# Fitting a minibinder to a bacterial four-helix bundle

Let us begin with an arginine near the end of the target's last helix. Flanked by lysines, it marked the positively charged end of a site that also took in a hydrophobic helical face and a polar loop near the N-terminus. Our target was a bacterial four-helix bundle protein, and our binder was a minibinder of 89 residues.

Target sequence: MIESKNDLRERTTEFALRIVRMYTQLPKTTAAQTLGKQVLRSGTSVGAQFRESQRAKSDADFINKLEGCLQEADETAYWLELLAKAGIVPVQRLEALRKETDEIIAILVTIATKVKKRVGKK

Starting binder sequence: MKYTINDLLTEILSDYTDEDGNFDFDAMKESGGLDVYATLMDAFVAGDISEDSSVEEIYETIKENKSDELTDDELELLESYKERLLERQ

Modelled complex:
């Protein structure tokens, strides 16, 4: 068996690669390039921030780093929305990527909620 | 090499990912797999389990320390992943 694609670390890497591929296909206009660079930065940071959270030194450090990961994912969702609404990328071409972004957010929120609940109890 | 926390997390995600890499989040949520995944992550962050913990030790730790966070069905689901990995040695 080659490397598992189902690890959340690997899943967020594949997400980042989908963002990179989308960026390479954008028009070379100033608007597309400006928005594309924003989504490229935020979308590739999701996995990087997640990996940093796995090396957290405390519950507070973990929550802080996971919240950073969530901030990058939320920002990515916004830039994808703008690319669609600005007519730079057809909505249909972004549908799967926007769905994946929302699903990553939901998983991370569930994890963060469990940790915050435990820490709030003590 | 024995299976650990990362193998368990990967096994859970694999049940909701098809051969083409399409992920079924609704299935993961509705089956309780999401709650199991998040509970394992919380236990790891808390230090109750480590990268050196065996899947058997992980299951027993969750059963003893986190059973209030999981339904009986979700605990059975976690046990089924443990058994699946143990069968592979």
């Amino acid at each position: 068996m080659i490397e598992s694609k189902n690890d959340l670390r690997e899943r967020t890497t594949e997400f980042a690669l989908r963002i990179v591929r989308m960026y390479t296909q954008l028009p070379k206009t100033t608007a597309a390039q400006t928005l594309g660079k924003q989504v490229l930065r935020s979308g590739t940071s999701v996995g990087a921030q997640f990996r940093e959270s796995q090396r957290a030194k405390s519950d507070a450090d973990f929550i802080n780093k996971l919240e950073g990961c969530l901030q990058e994912a939320d920002e990515t969702a916004y830039w994808l929305e703008l690319l669609a609404k600005a007519g730079i990328v057809p909505v249909q071409r972004l549908e799967a990527l926007r769905k994946e972004t929302d699903e990553i957010i939901a998983i991370l929120v569930t994890i963060a909620t469990k940790v915050k609940k435990r820490v709030g109890k003590k | 090499m024995k299976y650990t926390i990362n193998d368990l997390l990967t096994e859970i995600l694999s049940d909701y990912t098809d051969e083409d890499g399409n992920f079924d989040f609704d299935a993961m949520k509705e089956s309780g797999g999401l709650d199991v995944y998040a509970t394992l992550m919380d236990a790891f962050v808390a230090g109750d389990i480590s990268e050196d913990s065996s899947v058997e030790e992980i299951y027993e730790t969750i059963k003893e320390n986190k059973s209030d966070e999981l339904t009986d069905d979700e605990l059975e689901l976690l046990e089924s992943y443990k058994e699946r990995l143990l069968e592979r040695q």

Each mutant carried one replacement in the working design, meaning the best binder up to that point. All the structures and binding effects here were computed, and none was measured.

## L13F

L13, in the binder's first helix, rested against target loop residues N6 and D7. With L13F, the binder was expected to bind more tightly. The phenylalanine kept those contacts and reached target L8, R11 and I107, so its larger ring probably bridged the loop and the helical face. L13F entered the working design.

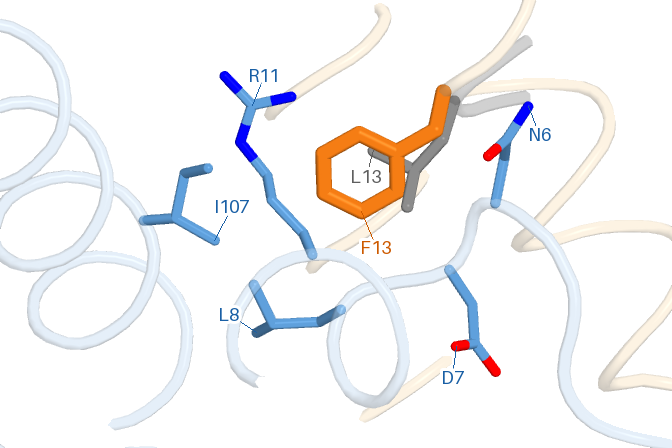
L13F beside target N6, D7, L8, R11 and I107, with the old side chain gray, the new one orange and target residues blue. In every panel, a dashed line is a polar contact in that particular model; the discussion ignores those that don't recur across predictions.

## Y37R

In the binder's third helix, Y37 lay against target I111 and hydrogen-bonded to the backbone of target L8. In the prediction, the Y37R mutant looked like a far worse binder than the working design. No reliable pose emerged, but a flexible, charged side chain plausibly suited this hydrophobic spot poorly.

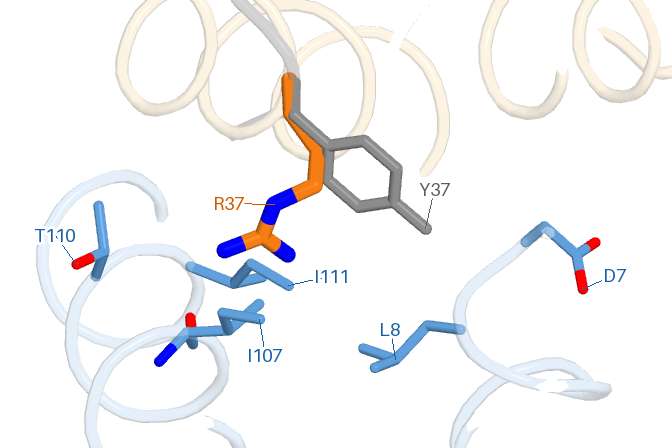
Y37R laid onto the earlier design's pose, near target L8, I107 and I111.

## V45A

Two turns along, binder V45 touched target D59 and F62. The computed effect of V45A on binding was strongly detrimental. The mutant could not be placed with confidence, though alanine may have been too small to cover the aromatic ring.

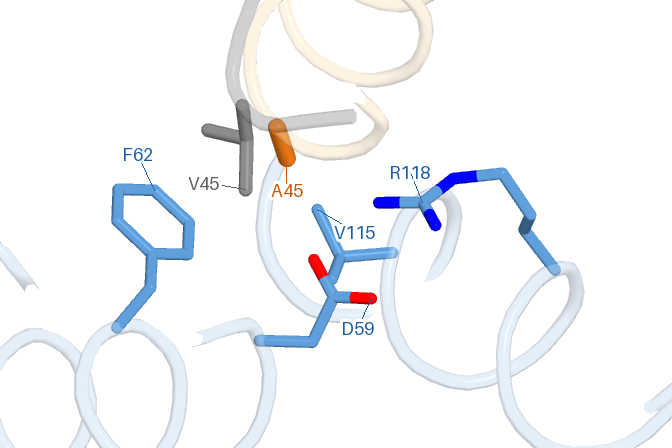
V45A laid onto the earlier design's pose, near target D59, F62 and V115.

## V45L

Leucine then replaced that same valine beside target D59 and F62. There was reason to expect that V45L made binding much weaker. The pose was again uncertain. Hydrophobicity alone was apparently insufficient, and the longer side chain may have crowded the site.

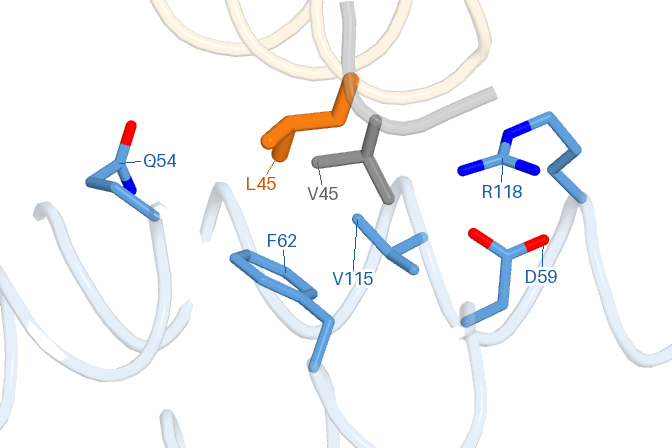
V45L with target Q54, D59, F62, V115 and R118.

## T10N

Back in the first helix, binder T10 only grazed target K5, N6 and D7. Placed in the working design, T10N seemed inconsequential for predicted binding. Asparagine hydrogen-bonded to target N6, while binder F13 lost contact with target I107, so a gain and a loss may have cancelled. Threonine stayed.

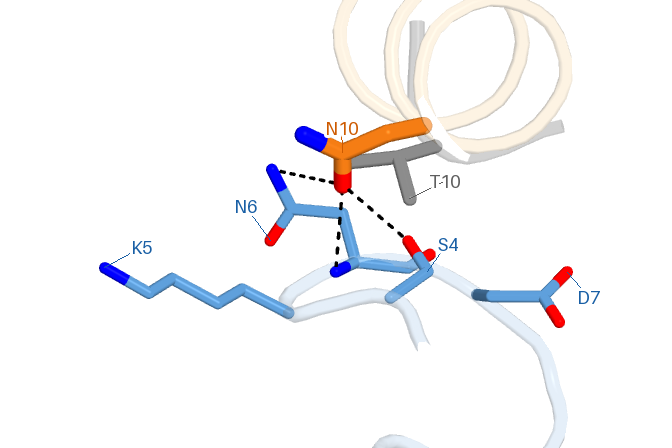
T10N with target S4, K5, N6 and D7.

## F13I

Recall that binder F13 spanned target N6, D7, L8, R11 and I107. With F13I, the binder was expected to bind less tightly. Isoleucine touched only target N6, suggesting that a shorter, branched side chain lacked the ring's reach.

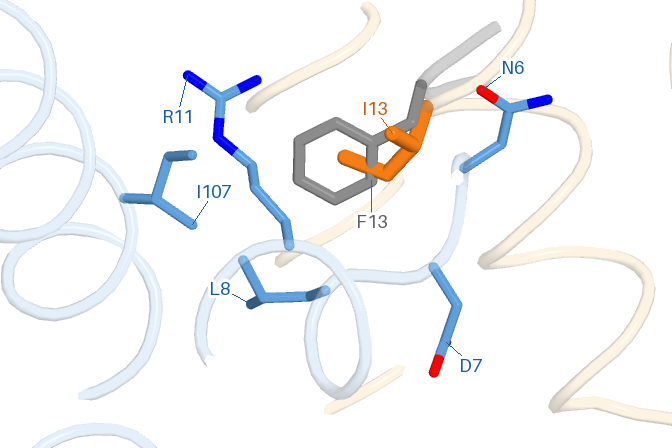
F13I with target N6, D7, L8, R11 and I107.

## T10S

Serine was next in place of binder T10, which lightly brushed target K5, N6 and D7. In the prediction, the T10S mutant looked like a better binder than the working design. Serine settled against target K5 and N6, perhaps because shedding a methyl group let the loop come closer. T10S was carried forward alongside L13F.

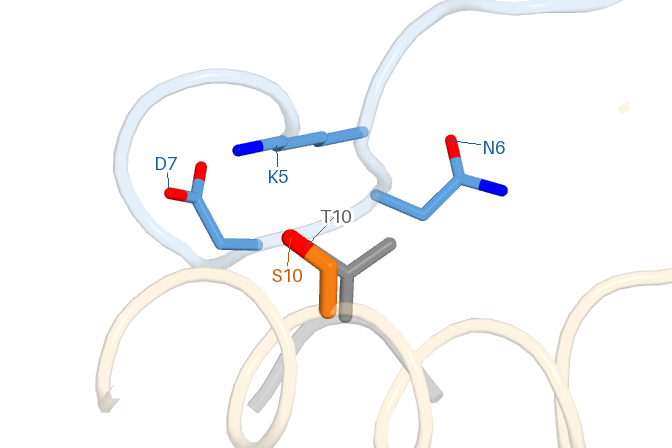
T10S with target K5, N6 and D7.

## Y37L

Leucine replaced binder Y37, the partner of target I111 and the L8 backbone. The modelled effect of Y37L on binding was severely detrimental, and no dependable pose was found. Since arginine had also fared badly, the position probably needed tyrosine's ring, its hydroxyl or both.

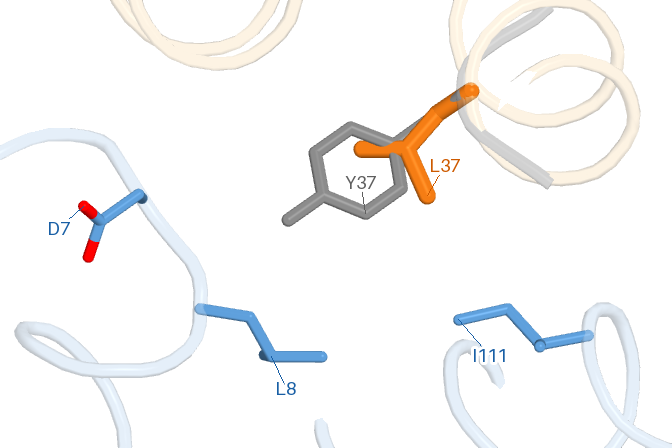
Y37L with target D7, L8 and I111.

## A46V

Binder A46, in the third helix, sat against target R118. There was reason to expect that A46V made binding far weaker. Valine still touched that arginine, and binder F23 gained a backbone hydrogen bond to target K99. These contacts did not explain the loss, although valine's branching can be awkward in a tightly packed helix.

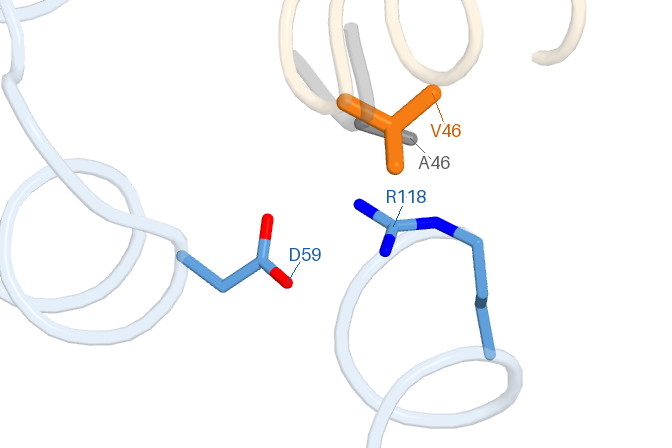
A46V with target D59 and R118.

## I5L

I5, in the binder's first helix, had no consistent contact with the target. I5L seemed to make little difference to computed binding and was not kept. Leucine found no steady partner either, presumably because the position lay outside the interface.

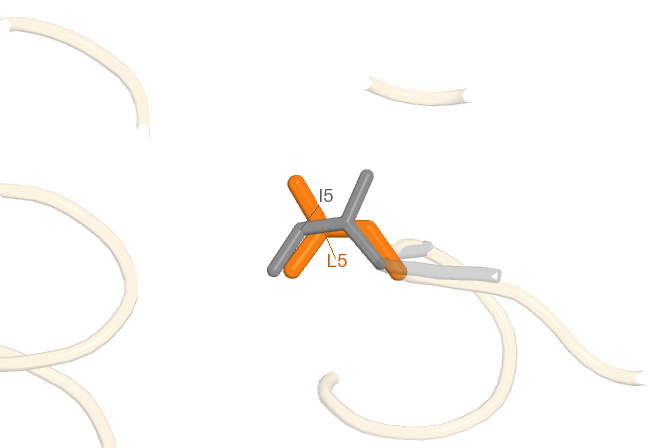
I5L, with no target residue close enough to be drawn.

## D42S

Now we return to our opening arginine, target R118. D42, in the binder's third helix, formed a salt bridge with it and also touched target K114 and V115. With D42S, the binder was expected to bind far less tightly. Its placement became uncertain, plausibly because a short, neutral serine could not replace the charge pair.

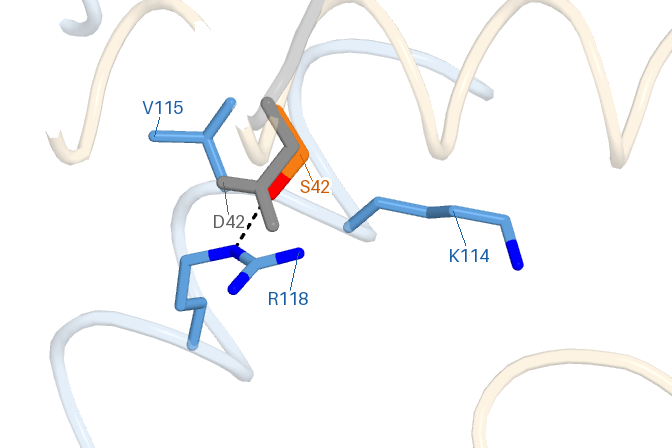
D42S with target K114, V115 and R118.

## A46S

Serine also took a turn in place of binder A46, against target R118. In the prediction, the A46S mutant looked neither better nor worse than the working design, which kept alanine. Serine preserved the arginine contact. Taken with valine, this suggested that small size mattered more than polarity.

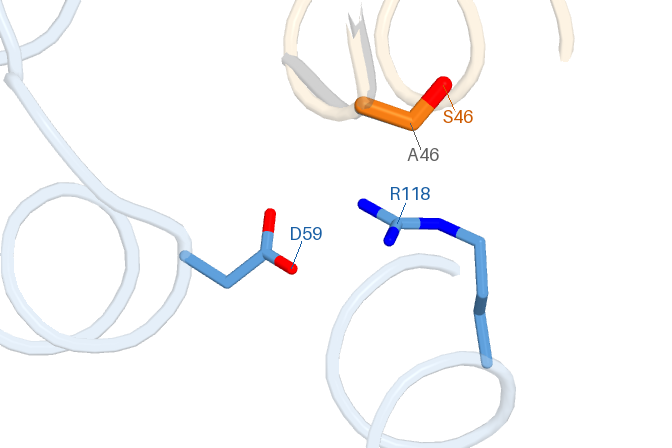
A46S with target D59 and R118.

## D7E

The binder's own D7, in its first helix, formed a salt bridge with target K5. The computed effect of D7E was neutral, and aspartate stayed. Glutamate held no steady target contact, so that bridge probably contributed little.

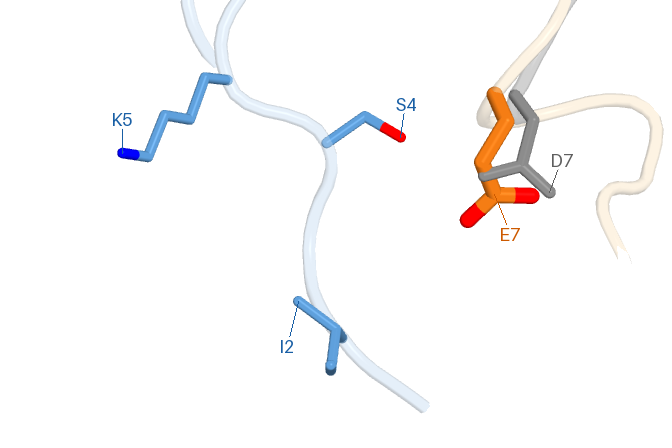
Binder D7E with target I2, S4 and K5.

## V45S

In the working design at this stage, binder V45 leaned on target F62. There was reason to expect that V45S made binding weaker. Serine still touched that ring and hydrogen-bonded to target D59, but binder E69 lost its backbone hydrogen bond with target K114. The new bond may have partly offset the missing bulk, which would explain a milder penalty than alanine's.

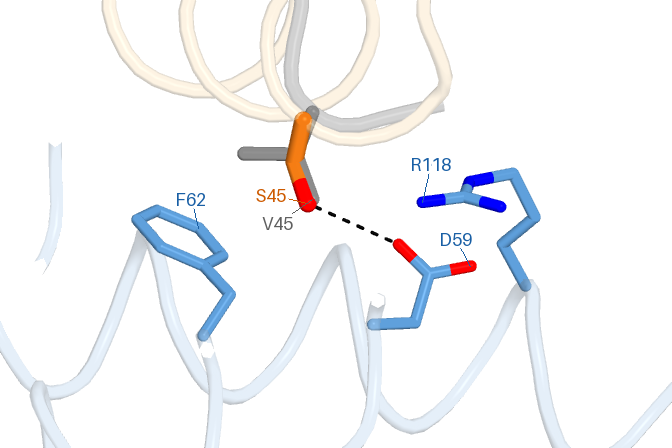
V45S with target D59, F62 and R118.

## S10Y

Binder S10 nestled against target K5 and N6. Placed in the working design, S10Y seemed unfavorable to predicted binding. Tyrosine retained only target N6, and its ring was probably too bulky for a space that had accommodated serine, threonine and asparagine.

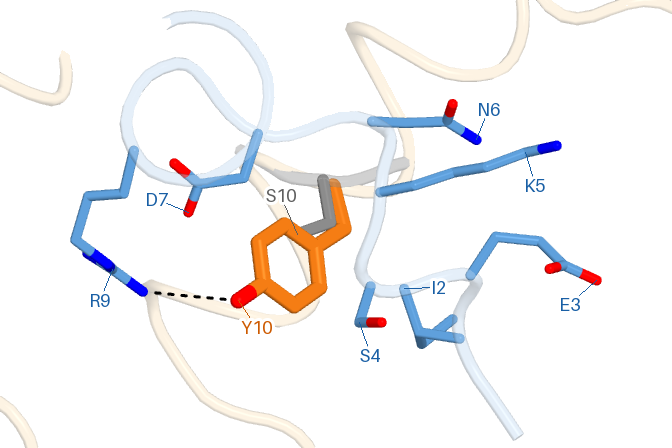
S10Y with nearby target residues, including K5, N6, D7 and R9.

## N6E

The binder's own N6, in the first helix, was by now only skimming target R9. With N6E, the binder was expected to bind less tightly. Yet glutamate formed salt bridges with target K5 and R9, so the contacts did not account for the result. Exposed charge pairs do not always repay the cost of displacing water.

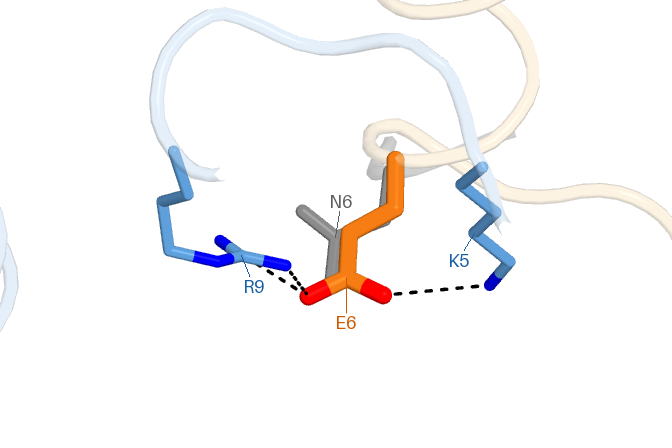
Binder N6E with target K5 and R9.

## D35E

Binder D35, in the third helix, made glancing contact with target K114. As modelled, the D35E mutant looked about as good a binder as the working design and was not adopted. Glutamate formed a salt bridge with that lysine, and binder T39 also pressed against it. Binder F13 lost target I107, however, possibly offsetting those gains.

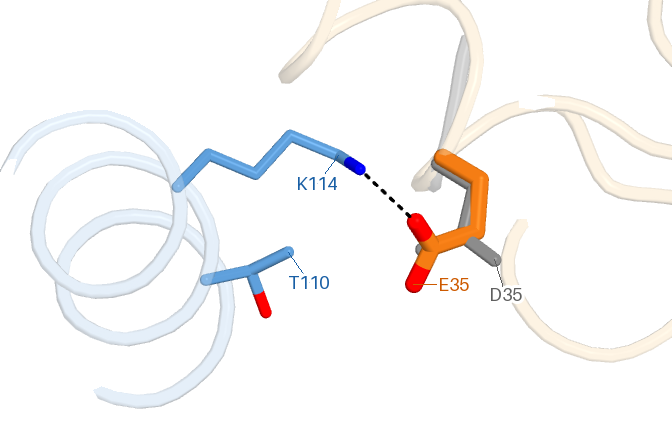
D35E with target T110 and K114.

## L9F

Binder L9, in the first helix, scarcely reached target N6. The predicted effect of L9F on binding was strongly favorable. The phenylalanine itself only grazed target D7, but binder Y37 gained contact with target I107, and binder M41 with target Q54. The benefit may therefore have been indirect, with the ring adjusting how the third helix sat. L9F joined the working design.

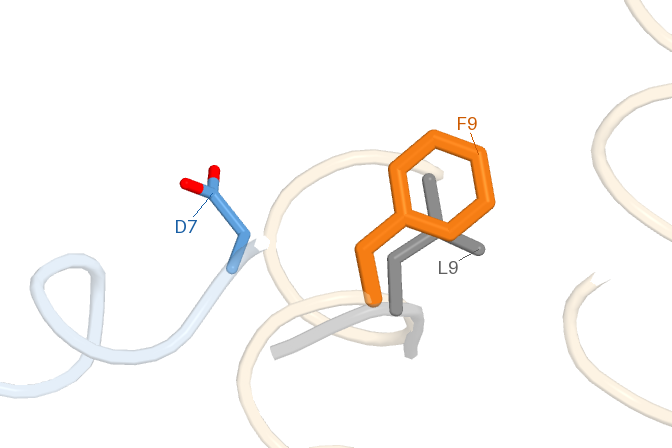
L9F with target D7.

## F13S

Binder F13 now lay against target N6, D7, L8 and I107. There was reason to expect that F13S made binding much weaker. Serine touched only target N6, hydrogen-bonding to its backbone. Binder Y37 gained a hydrogen bond to the target's L8 backbone but lost target I107. The added bonds apparently could not make up for the lost hydrophobic packing, and phenylalanine stayed.

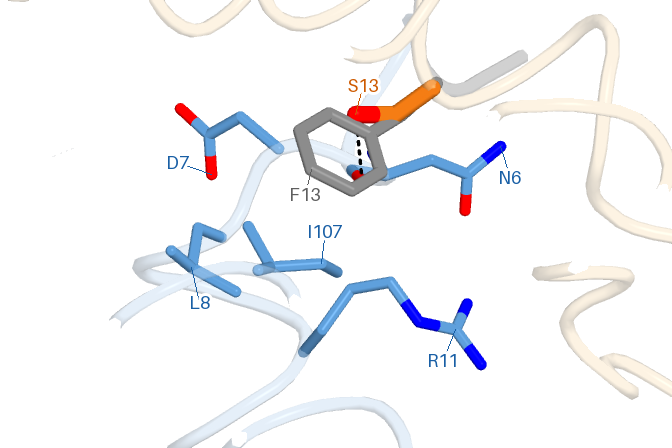
F13S with target N6, D7, L8, R11 and I107.

## L9F, T10S and L13F together

The best design of the series carried L9F, T10S and L13F, all in the first helix, and was predicted to bind far better than the start, with a confidently modelled interface.

Final binder sequence: MKYTINDLFSEIFSDYTDEDGNFDFDAMKESGGLDVYATLMDAFVAGDISEDSSVEEIYETIKENKSDELTDDELELLESYKERLLERQ

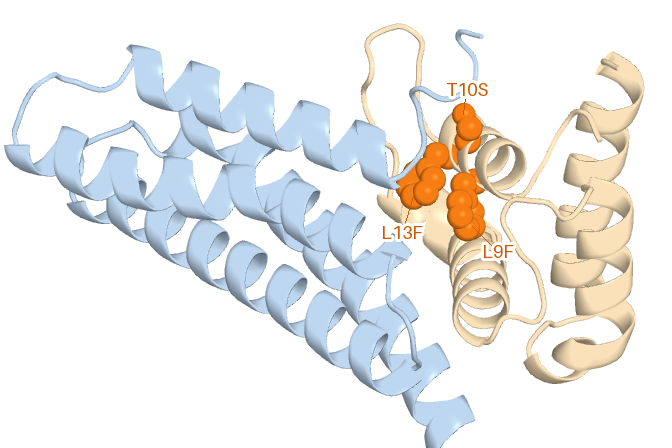
The whole final complex, with the target pale blue, the binder pale orange and the side chains that differ from the start as orange spheres.

So what did this target want from a binder? In the binder's first helix, the predictions favored phenylalanine at 13 to span the target's loop and I107, a small serine at 10 beside that loop, and phenylalanine at 9, probably as indirect support.

Along the binder's third helix, they favored tyrosine at 37 against target I107 and I111, aspartate at 42 paired with target R118, valine at 45 against target F62, and a small alanine or serine at 46. The changes to avoid were removing the rings at 13 and 37, losing the charge at 42, resizing the valine at 45, and placing a large ring at 10 or a branched side chain at 46. Extra salt bridges from binder positions 6 and 35 brought no predicted gain, so beyond the charge pair with target R118, the predictions chiefly favored side chains that fitted closely.